The target is a bacterial YdhG-like domain-containing protein.

Target sequence: MIDKTNSFDEYLAHCDENVKNRLILIRNIIKEEAPEAVEKISYGMPTFYLTENLVHFAASKHHIGFYPTPSGVEFVQSELDSYHWSKGAIRFSLYKPIPEELIRKIVRFRVLEVLNKHDNQNKGS

Starting nanobody, numbered sequentially along the chain: QVQLVESGGGLVQAEGSLRLSCLVSGDIKRVLHIGWYRQAPGKQREFVARILRSGRLEYADSVRGRFTISKDNSKKTLYLQMGSLQPEDTAVYYCRLSRLDVYWGQGTQVTVSS

In silico complex, binder last:
């Protein structure tokens, strides 16, 4: 099976080559940092899932939107001066390099947050 | 703060074996995964093997069946047992620990002569 998720491949089929390469890079970063997460499509976007939706990302005309939830944005907020961002989203311009280390940091935070929440729910029940 | 110190590298003939160790010191709460990477001359650093938080083991295809990753939590030590070594396995081997931050050791050289 190519990539083990045909939905990501279908999503890519509608993107130009520069956008495809950026989406693939982001996907590979997330796979490395969150090896237990599974890929799917949610809300029409490439998504990684680990007990709950971990992060989403999607191409737009001039940027890639990265959606690590509001807590993920808040975690790196002091590092976002040069980015357009909102409560639950960060925009990565298609005219600048993908910020690989920033993405890795956000993903590790989200994994720890999600696993802590899952562990506490299991202990609490 | 976390420190990682690799040991056990050296020169070995093809088809030989080595066991690498990675001693972990400091506060290691909430580790996501710990593993081994390697970098051969002129190549990018590549994944070799890791232990996930769930306990699941993962290996690069090139080493599956020849290398075994394990750990001893009481000694705070990660191991890589390398068997059936080939010249292509020649590299600096690095221990990597991932949690909120990522930590690397300084590496240990493995050289496999033909």
């Amino acid at each position: 099976m190519i990539d083990k998720t045909n939905s990501f491949d279908e999503y890519l089929a509608h993107c130009d080559e520069n956008v495809k390469n950026r989406l693939i890079l982001i996907r590979n970063i997330i796979k490395e940092e969150a090896p237990e997460a599974v890929e799917k499509i949610s809300y029409g976007m490439p998504t990684f899932y680990l007990t709950e939706n971990l992060v989403h990302f999607a191409a737009s005309k001039h940027h890639i939107g990265f959606y690590p939830t509001p807590s993920g944005v808040e975690f790196v907020q002091s590092e976002l001066d040069s980015y357009h961002w909102s409560k639950g989203a960060i925009r990565f311009s298609l005219y600048k390099p993908i910020p690989e280390e920033l993405i890795r940091k956000i993903v590790r935070f989200r994994v720890l947050e999600v696993l802590n929440k899952h562990d506490n729910q299991n202990k609490g029940s | 703060q976390v420190q990682l110190v690799e040991s056990g590298g050296g020169l070995v003939q093809a088809e030989g074996s080595l066991r690498l160790s990675c001693l972990v010191s400091g506060d290691i709460k909430r580790v996501l995964h710990i593993g081994w990477y390697r970098q051969a001359p002129g190549k990018q650093r590549e994944f070799v093997a890791r232990i996930l938080r769930s306990g699941r083991l993962e290996y690069a295809d090139s080493v599956r069946g020849r290398f075994t990753i394990s750990k001893d939590n009481s000694k705070k030590t990660l191991y890589l047992q390398m068997g059936s070594l080939q010249p292509e396995d020649t590299a600096v081997y690095y221990c990597r620990l991932s949690r909120l931050d990522v930590y690397w050791g300084q590496g240990t050289q493995v050289t496999v002569s033909s």

All structures and binding outcomes here are computed predictions, not measurements.

Problem: The binder's Leu32 packs against target Arg108, Val111 and Leu112, Ser54 hydrogen-bonds to target Glu36, and Arg99 makes a backbone hydrogen bond with target Arg108. Are Leu32 to Ile, Ser54 to Asp and Arg99 to Ser likely to make the binder stickier?

Solution: Yes, likely stickier, and this becomes the best design so far. Ile32 keeps the packing, and Ser99 keeps the backbone bond, which needs no long side chain. Asp54 brings like charge near target Glu36, but backbone bonds form there, and binder His33 bonds to the target's Glu32 backbone. No single mutation can be credited.

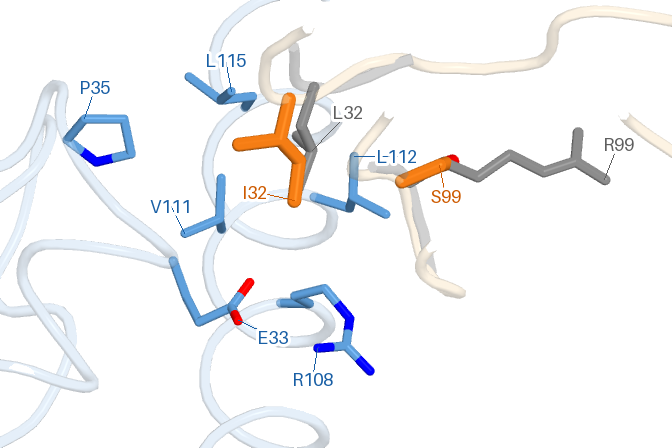
Leu32 to Ile and Arg99 to Ser near target Arg108, Val111 and Leu112, with old side chains gray, new ones orange and the target blue. Dashes in these pictures mark polar contacts in a single prediction; the text follows the consensus of the predictions, so the two can differ.

Problem: Each design builds on the best design so far and is compared with it. The binder's His33 contacts target Glu32 and Pro35, Arg53 target Glu36 and Leu115, and Val102 target Arg108. Predict the consequence of His33 to Arg, Arg53 to His and Val102 to Gln for target engagement.

Solution: Probably much weaker engagement. Arg33 gains a salt bridge with target Glu36, and the other two keep their partners. Binder Tyr37 and Asp54 lose hydrogen bonds, but this hardly explains so large a drop.

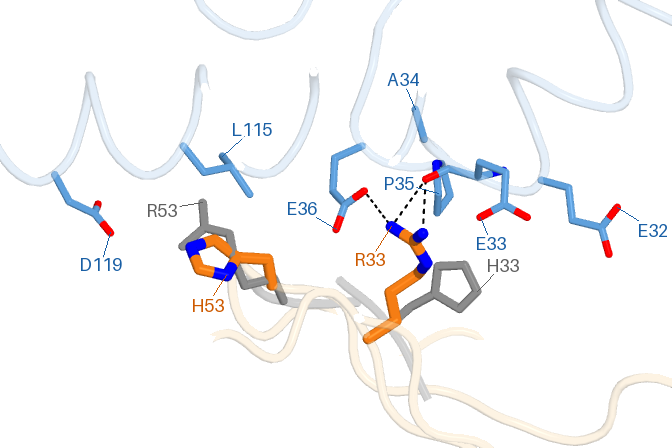
His33 to Arg and Arg53 to His near target Pro35, Glu36 and Leu115.

Problem: Binder Arg96 forms a salt bridge with target Glu33, and Asp101 grazes target Arg108. What's the likely effect of Arg96 to Tyr and Asp101 to Gln, with His33 to Asn and Arg53 to Lys?

Solution: Likely a large loss in binding. The binder docks differently, with Tyr96 against target Glu32 and the other new residues making little contact. The lost salt bridge may have helped orient it.

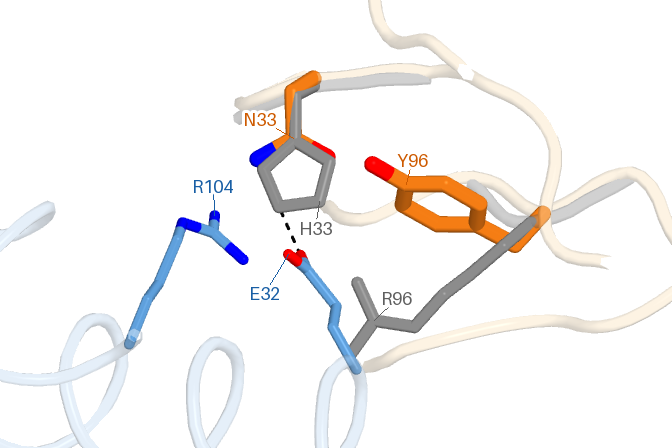
His33 to Asn and Arg96 to Tyr near target Glu32 and Arg104, with the old binder laid onto the new pose.

Problem: Binder Arg50 and Leu52 rest on target Pro35, while Ser99 and Val102 meet target Arg108. Would you expect Arg50 to Met, Leu52 to His, Ser99 to Trp and Val102 to Asp to destabilise the complex?

Solution: Yes, it is likely destabilised severely, and no reliable binding arrangement emerges. Disturbing packing at both sites together may be too much.

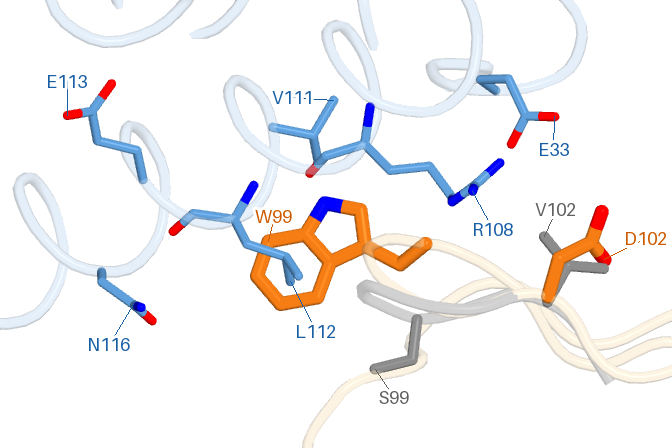
Ser99 to Trp and Val102 to Asp near target Arg108 and Leu112, laid onto the earlier design's pose.

Problem: Binder Ile32 packs on target Arg108, Val111 and Leu112, Leu52 on target Pro35 and Glu36, and Arg53 on target Leu115. Good or bad for binding: Ile32 to Arg, Leu52 to Glu and Arg53 to Met?

Solution: Predicted to be very bad, with no convincing docked structure. Arg32 would put charge against a hydrophobic patch and Glu52 an acid beside another acid, both plausible penalties.

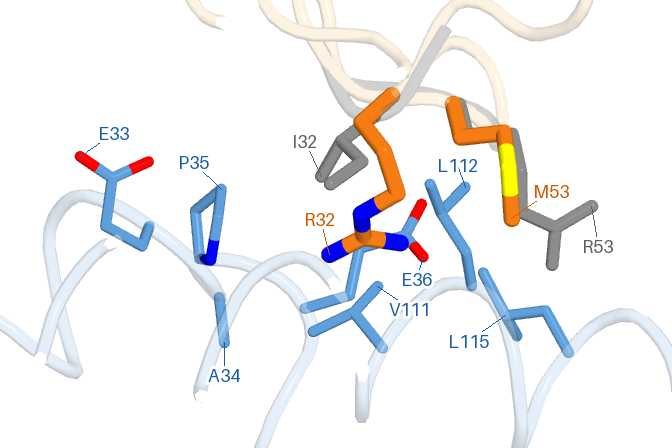
Ile32 to Arg and Arg53 to Met near target Val111, Leu112 and Leu115, laid onto the earlier design's pose.

Problem: Binder Arg30 hydrogen-bonds to target Asn116, and Asp54 contacts target Glu36. Are Arg30 to Lys and Asp54 to Pro, with Ile32 to Leu and Leu52 to Ile, likely to make the binder stickier?

Solution: No, likely less sticky. Leu32 and Ile52 preserve the packing, and Lys30 trades target Asn116 for Leu112 and Asp119. Pro54 disengages and binder Arg53 loses its backbone bond, perhaps because proline constrains the CDR2 loop.

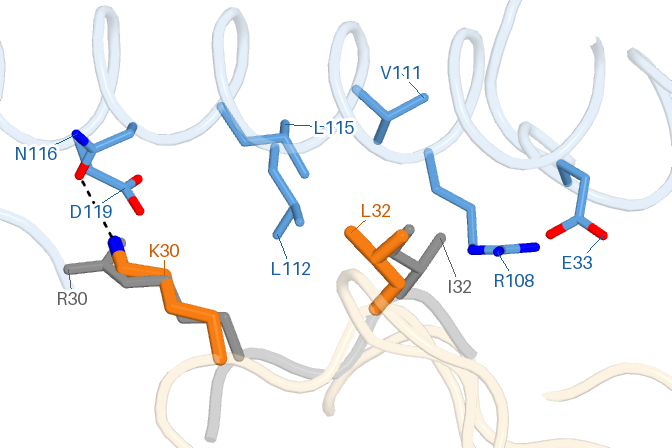
Ile32 to Leu and Arg30 to Lys near target Leu112, Asn116 and Asp119.

Problem: Binder Ile32 sits on target Arg108, Val111 and Leu112, while Arg53 touches target Leu115 and bonds through backbone to Glu36. Predict the consequence of Ile32 to Leu and Arg53 to Tyr.

Solution: Probably stronger engagement, making this the best design so far. Leu32 keeps the same partners, while Tyr53 packs against both target Glu36 and Leu115. The broad ring may span them well, though neither mutation is tested alone.

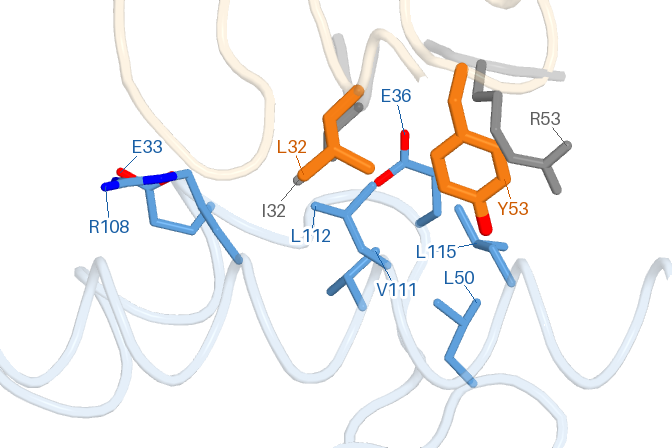
Ile32 to Leu and Arg53 to Tyr near target Glu36, Val111 and Leu115.

Problem: Binder Arg30 now packs on target Leu112 and Leu115, hydrogen-bonds to Asn116 and pairs with Asp119. What's the likely effect of Arg30 to His, with Leu52 to Ile and Asp101 to Glu?

Solution: Likely a large loss in binding. Ile52 and Glu101 behave like their predecessors, but His30 retains only target Leu112. It probably lacks the reach and charge for the polar partners.

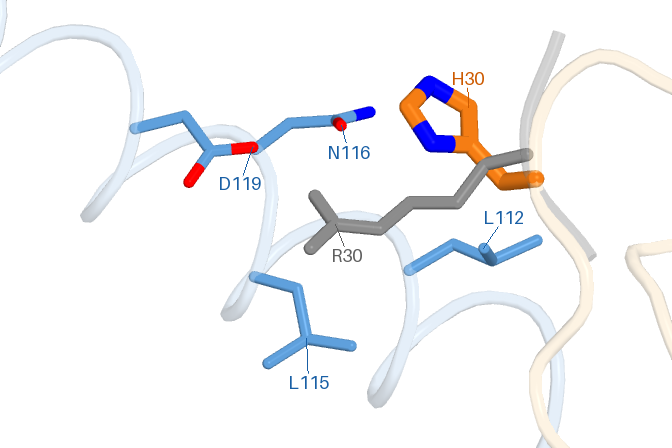
Arg30 to His near target Leu112, Asn116 and Asp119.

Problem: Binder Arg30, Leu32 and Tyr53 cover the target helix from Arg108 to Asp119. Would you expect Arg30 to Asn, Leu32 to Tyr and Tyr53 to Gln to destabilise the complex?

Solution: Yes, it is likely destabilised greatly. Asn30 keeps the hydrogen bond but not the salt bridge, and Gln53 stops packing on target Glu36. Tyr32 and binder Ser99 both lose target Arg108, suggesting the ring is too bulky here.

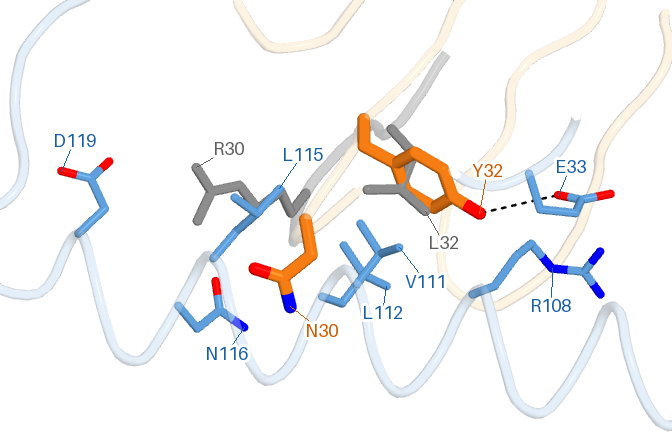
Leu32 to Tyr and Arg30 to Asn near target Arg108, Leu112 and Asp119.

Problem: Binder Ile28 has no lasting contact, His33 touches target Pro35 and Glu36, Asp54 lies near that glutamate, and Glu58 grazes the proline. Good or bad for binding: Ile28 to Val, His33 to Ser, Asp54 to Thr and Glu58 to Met?

Solution: Predicted to be good, and this becomes the best design so far. Val28 and Ser33 stay clear of the target, and Met58 packs on its Pro35. Thr54 hydrogen-bonds to target Glu36, and binder Arg56 gains a salt bridge with it. Relieving charge repulsion plausibly helps, though the mutations come together.

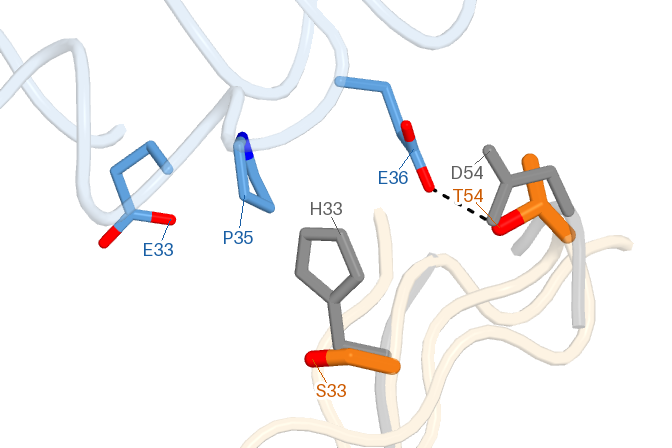
His33 to Ser and Asp54 to Thr near target Pro35 and Glu36.

Problem: Binder Arg30 holds target Asn116 and Asp119, Met58 touches target Pro35, and Ser99 bonds to target Arg108. Are Arg30 to Leu, Met58 to Glu, Ser99 to Arg and Val28 to Ile likely to make the binder stickier?

Solution: No, likely less sticky. Arg99 keeps the backbone bond, while Glu58 loosens from target Pro35. Leu30 only brushes target Leu112, and its lost polar bonds are the likeliest cost.

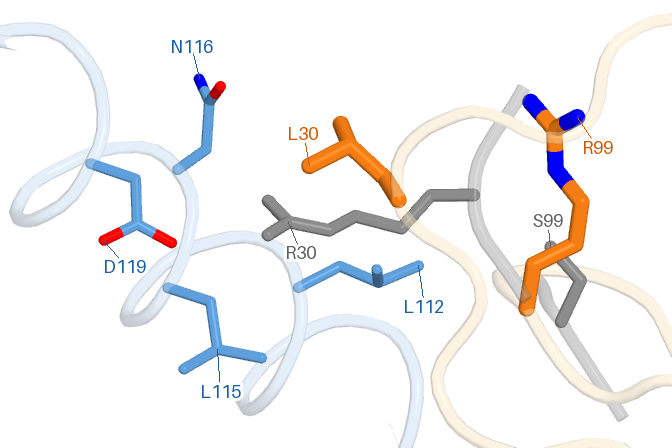
Arg30 to Leu and Ser99 to Arg near target Leu112, Asn116 and Asp119.

Problem: Binder Arg50 hydrogen-bonds to the target's Glu32 backbone, while Thr54 and Arg56 hold target Glu36. Predict the consequence of Arg50 to Leu, Thr54 to His and Arg56 to Thr, with Arg30 to Lys.

Solution: Probably much weaker engagement. Lys30 preserves arginine's polar bonds, but the other three hardly reach the target. Losing the polar grip on this acidic stretch probably matters most.

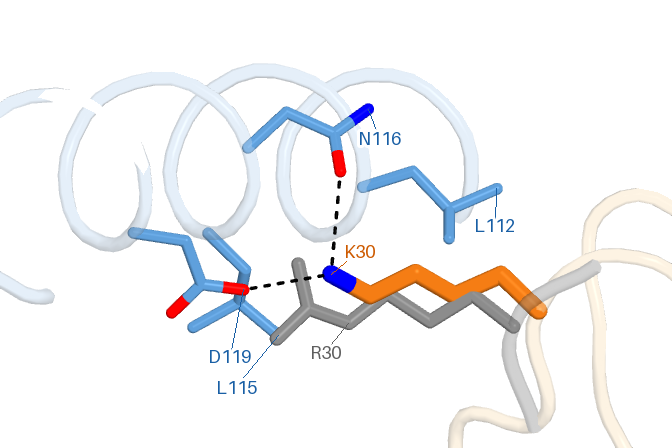
Arg30 to Lys near target Leu112, Asn116 and Asp119.

Problem: Binder Leu57 has no stable contact, and Met58 packs on target Pro35. What's the likely effect of Leu57 to Ala and Met58 to Glu?

Solution: Likely no real change, so neither is kept. Glu58 merely grazes target Pro35, but binder Arg50 now packs there and may compensate.

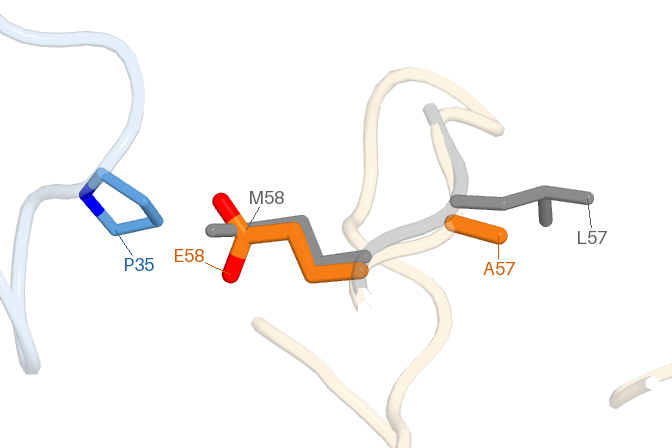
Met58 to Glu and Leu57 to Ala near target Pro35.

Problem: Binder Arg50 bonds to target Glu32, Tyr53 spans target Glu36 and Leu115, Ser98 grazes target Glu33 and Arg108, and Ser99 bonds to the latter. Would you expect Arg50 to Glu, Tyr53 to Leu, Ser98 to Ala and Ser99 to Tyr to destabilise the complex?

Solution: Yes, it is likely destabilised greatly. Tyr99 adds packing on target Leu112, but Leu53 keeps only Leu115, Glu50 disengages, and binder Arg96 loses its salt bridge. Reversing a charge beside the target's glutamates is a probable contributor.

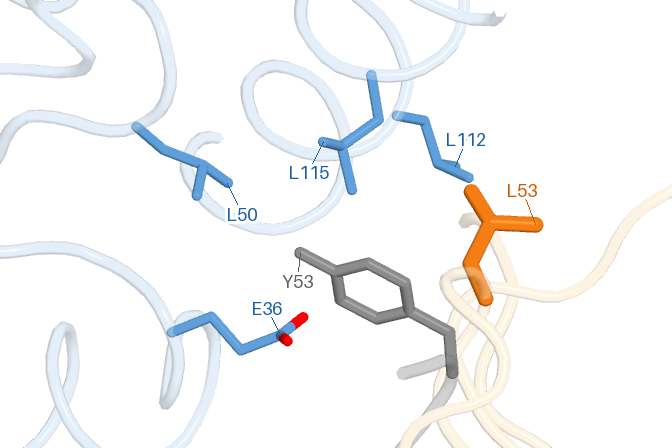
Tyr53 to Leu near target Glu36 and Leu115.

Problem: Binder Leu32, Tyr53 and Val102 pack along the target helix, and Arg50 bonds to target Glu32. Good or bad for binding: Leu32 to Gly, Arg50 to Ser, Tyr53 to Asn and Val102 to Ile?

Solution: Predicted to be very bad, with no dependable docking. Shrinking three contacting side chains probably removes too much interface.

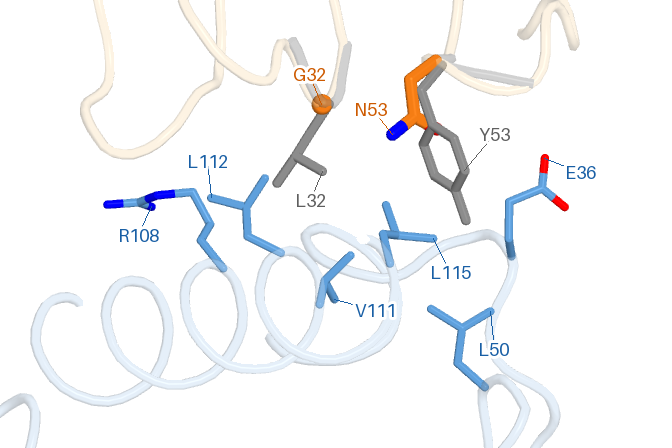
Tyr53 to Asn and Leu32 to Gly near target Glu36, Val111 and Leu115, laid onto the earlier design's pose.

Problem: Binder Leu32 packs on target Arg108, Val111 and Leu112, and Tyr53 on target Glu36 and Leu115. Are Leu32 to Ile and Tyr53 to Arg likely to make the binder stickier?

Solution: No, likely less sticky. Ile32 keeps its partners. Arg53 gains a salt bridge with target Asp119 but stops packing on Glu36, and binder Arg56 loses its bridge there. This again suggests that the ring suits the site better.

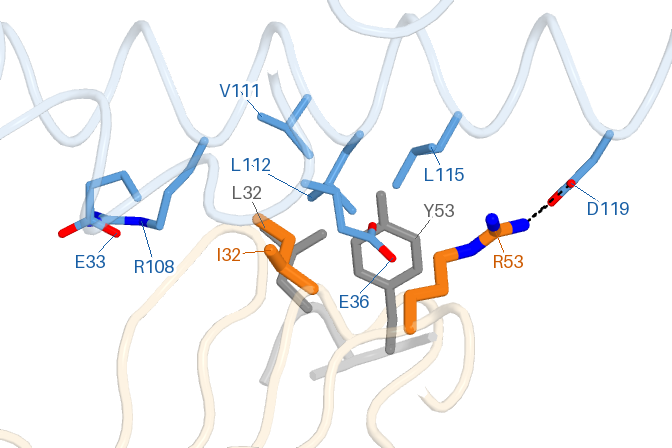
Leu32 to Ile and Tyr53 to Arg near target Glu36, Leu115 and Asp119.

Problem: Binder Lys29, Val31 and Leu57 make no lasting contacts, while Met58 touches target Pro35. Predict the consequence of Lys29 to Gly, Val31 to Ile, Leu57 to Thr and Met58 to Glu.

Solution: Probably no change in engagement, so none is kept. The first three stay out of contact, and binder Arg50 again covers target Pro35, suggesting Met58 is dispensable.

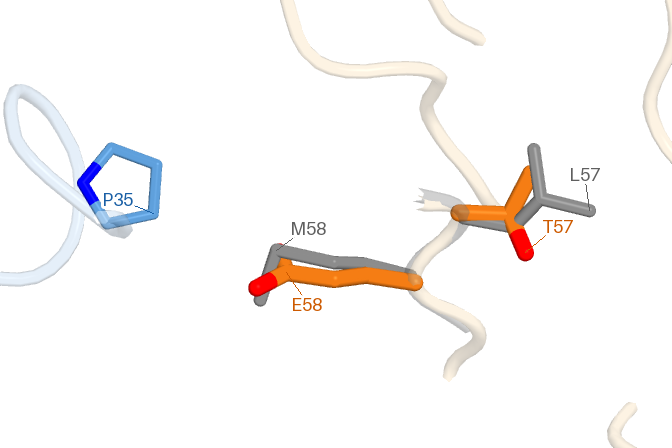
Met58 to Glu and Leu57 to Thr near target Pro35.

Problem: Binder Ser99 makes a backbone bond with target Arg108, against which Val102 packs. What's the likely effect of Ser99 to Trp and Val102 to Glu?

Solution: Likely a large loss in binding. Trp99 reaches target Leu112 but loses the backbone bond. Glu102 pairs with target Arg108 yet lies near target Glu33 and Glu101, so repulsion may outweigh the new salt bridge.

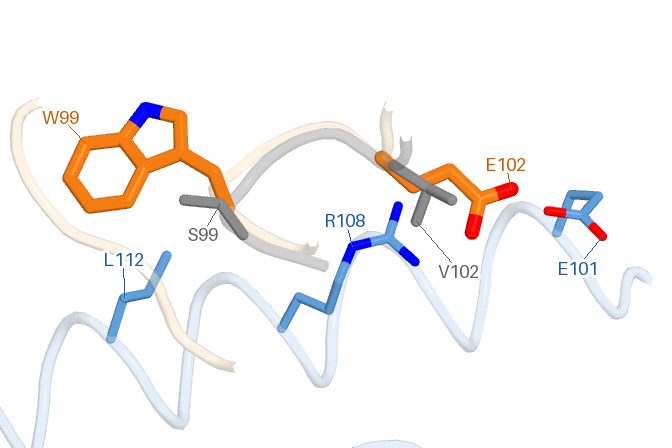
Val102 to Glu and Ser99 to Trp near target Glu101, Arg108 and Leu112.

Problem: Binder Arg50 bonds to the target's Glu32 backbone, and Leu52 packs on target Pro35 and Glu36. Would you expect Arg50 to Thr and Leu52 to Tyr to destabilise the complex?

Solution: Yes, it is likely destabilised greatly. Thr50 loses contact, Tyr52 keeps only target Pro35, and binder Arg96 loses its salt bridge. Threonine is probably too short to replace arginine, and the ring may fit poorly.

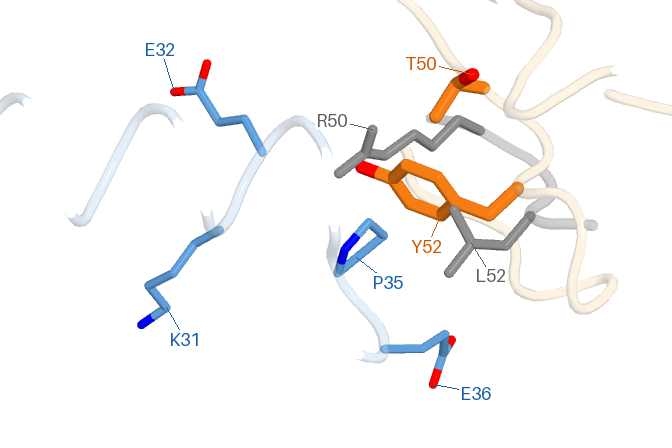
Leu52 to Tyr and Arg50 to Thr near target Glu32, Pro35 and Glu36.

The best design overall is the one that introduces Thr54. It is predicted to bind far better than the starting nanobody, with a confidently modelled interface.

Final sequence: QVQLVESGGGLVQAEGSLRLSCLVSGDVKRVLSIGWYRQAPGKQREFVARILYTGRLMYADSVRGRFTISKDNSKKTLYLQMGSLQPEDTAVYYCRLSSLDVYWGQGTQVTVSS

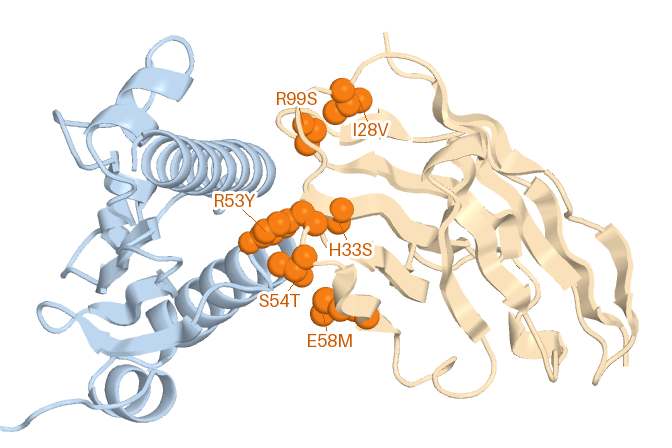
The whole final complex, with the target pale blue, the binder pale orange and side chains that differ from the start as orange spheres.

Against the target's helix, the predictions favor a long, positive Arg30 reaching Asn116 and Asp119, a medium-sized aliphatic residue at 32 on Val111 and Leu112, and Tyr53 spanning Leu115 and Glu36. In CDR3 they favor a small Ser99 and a hydrophobic Val102 at target Arg108. Binder Leu100 packs on target Phe75, Phe109 and Leu112, but is never varied.

Against the target's acidic stretch, they favor the binder's Arg50 at Glu32, Arg96 at Glu33, Leu52 on Pro35, and neutral Thr54 with Arg56 at Glu36. Binder positions 29, 31, 57 and 58 appear tolerant. The predictions disfavor replacing those arginines, adding acids at 50, 52 or 102, and placing bulky rings at 32, 52 or 99, although each of these is seen only alongside other mutations.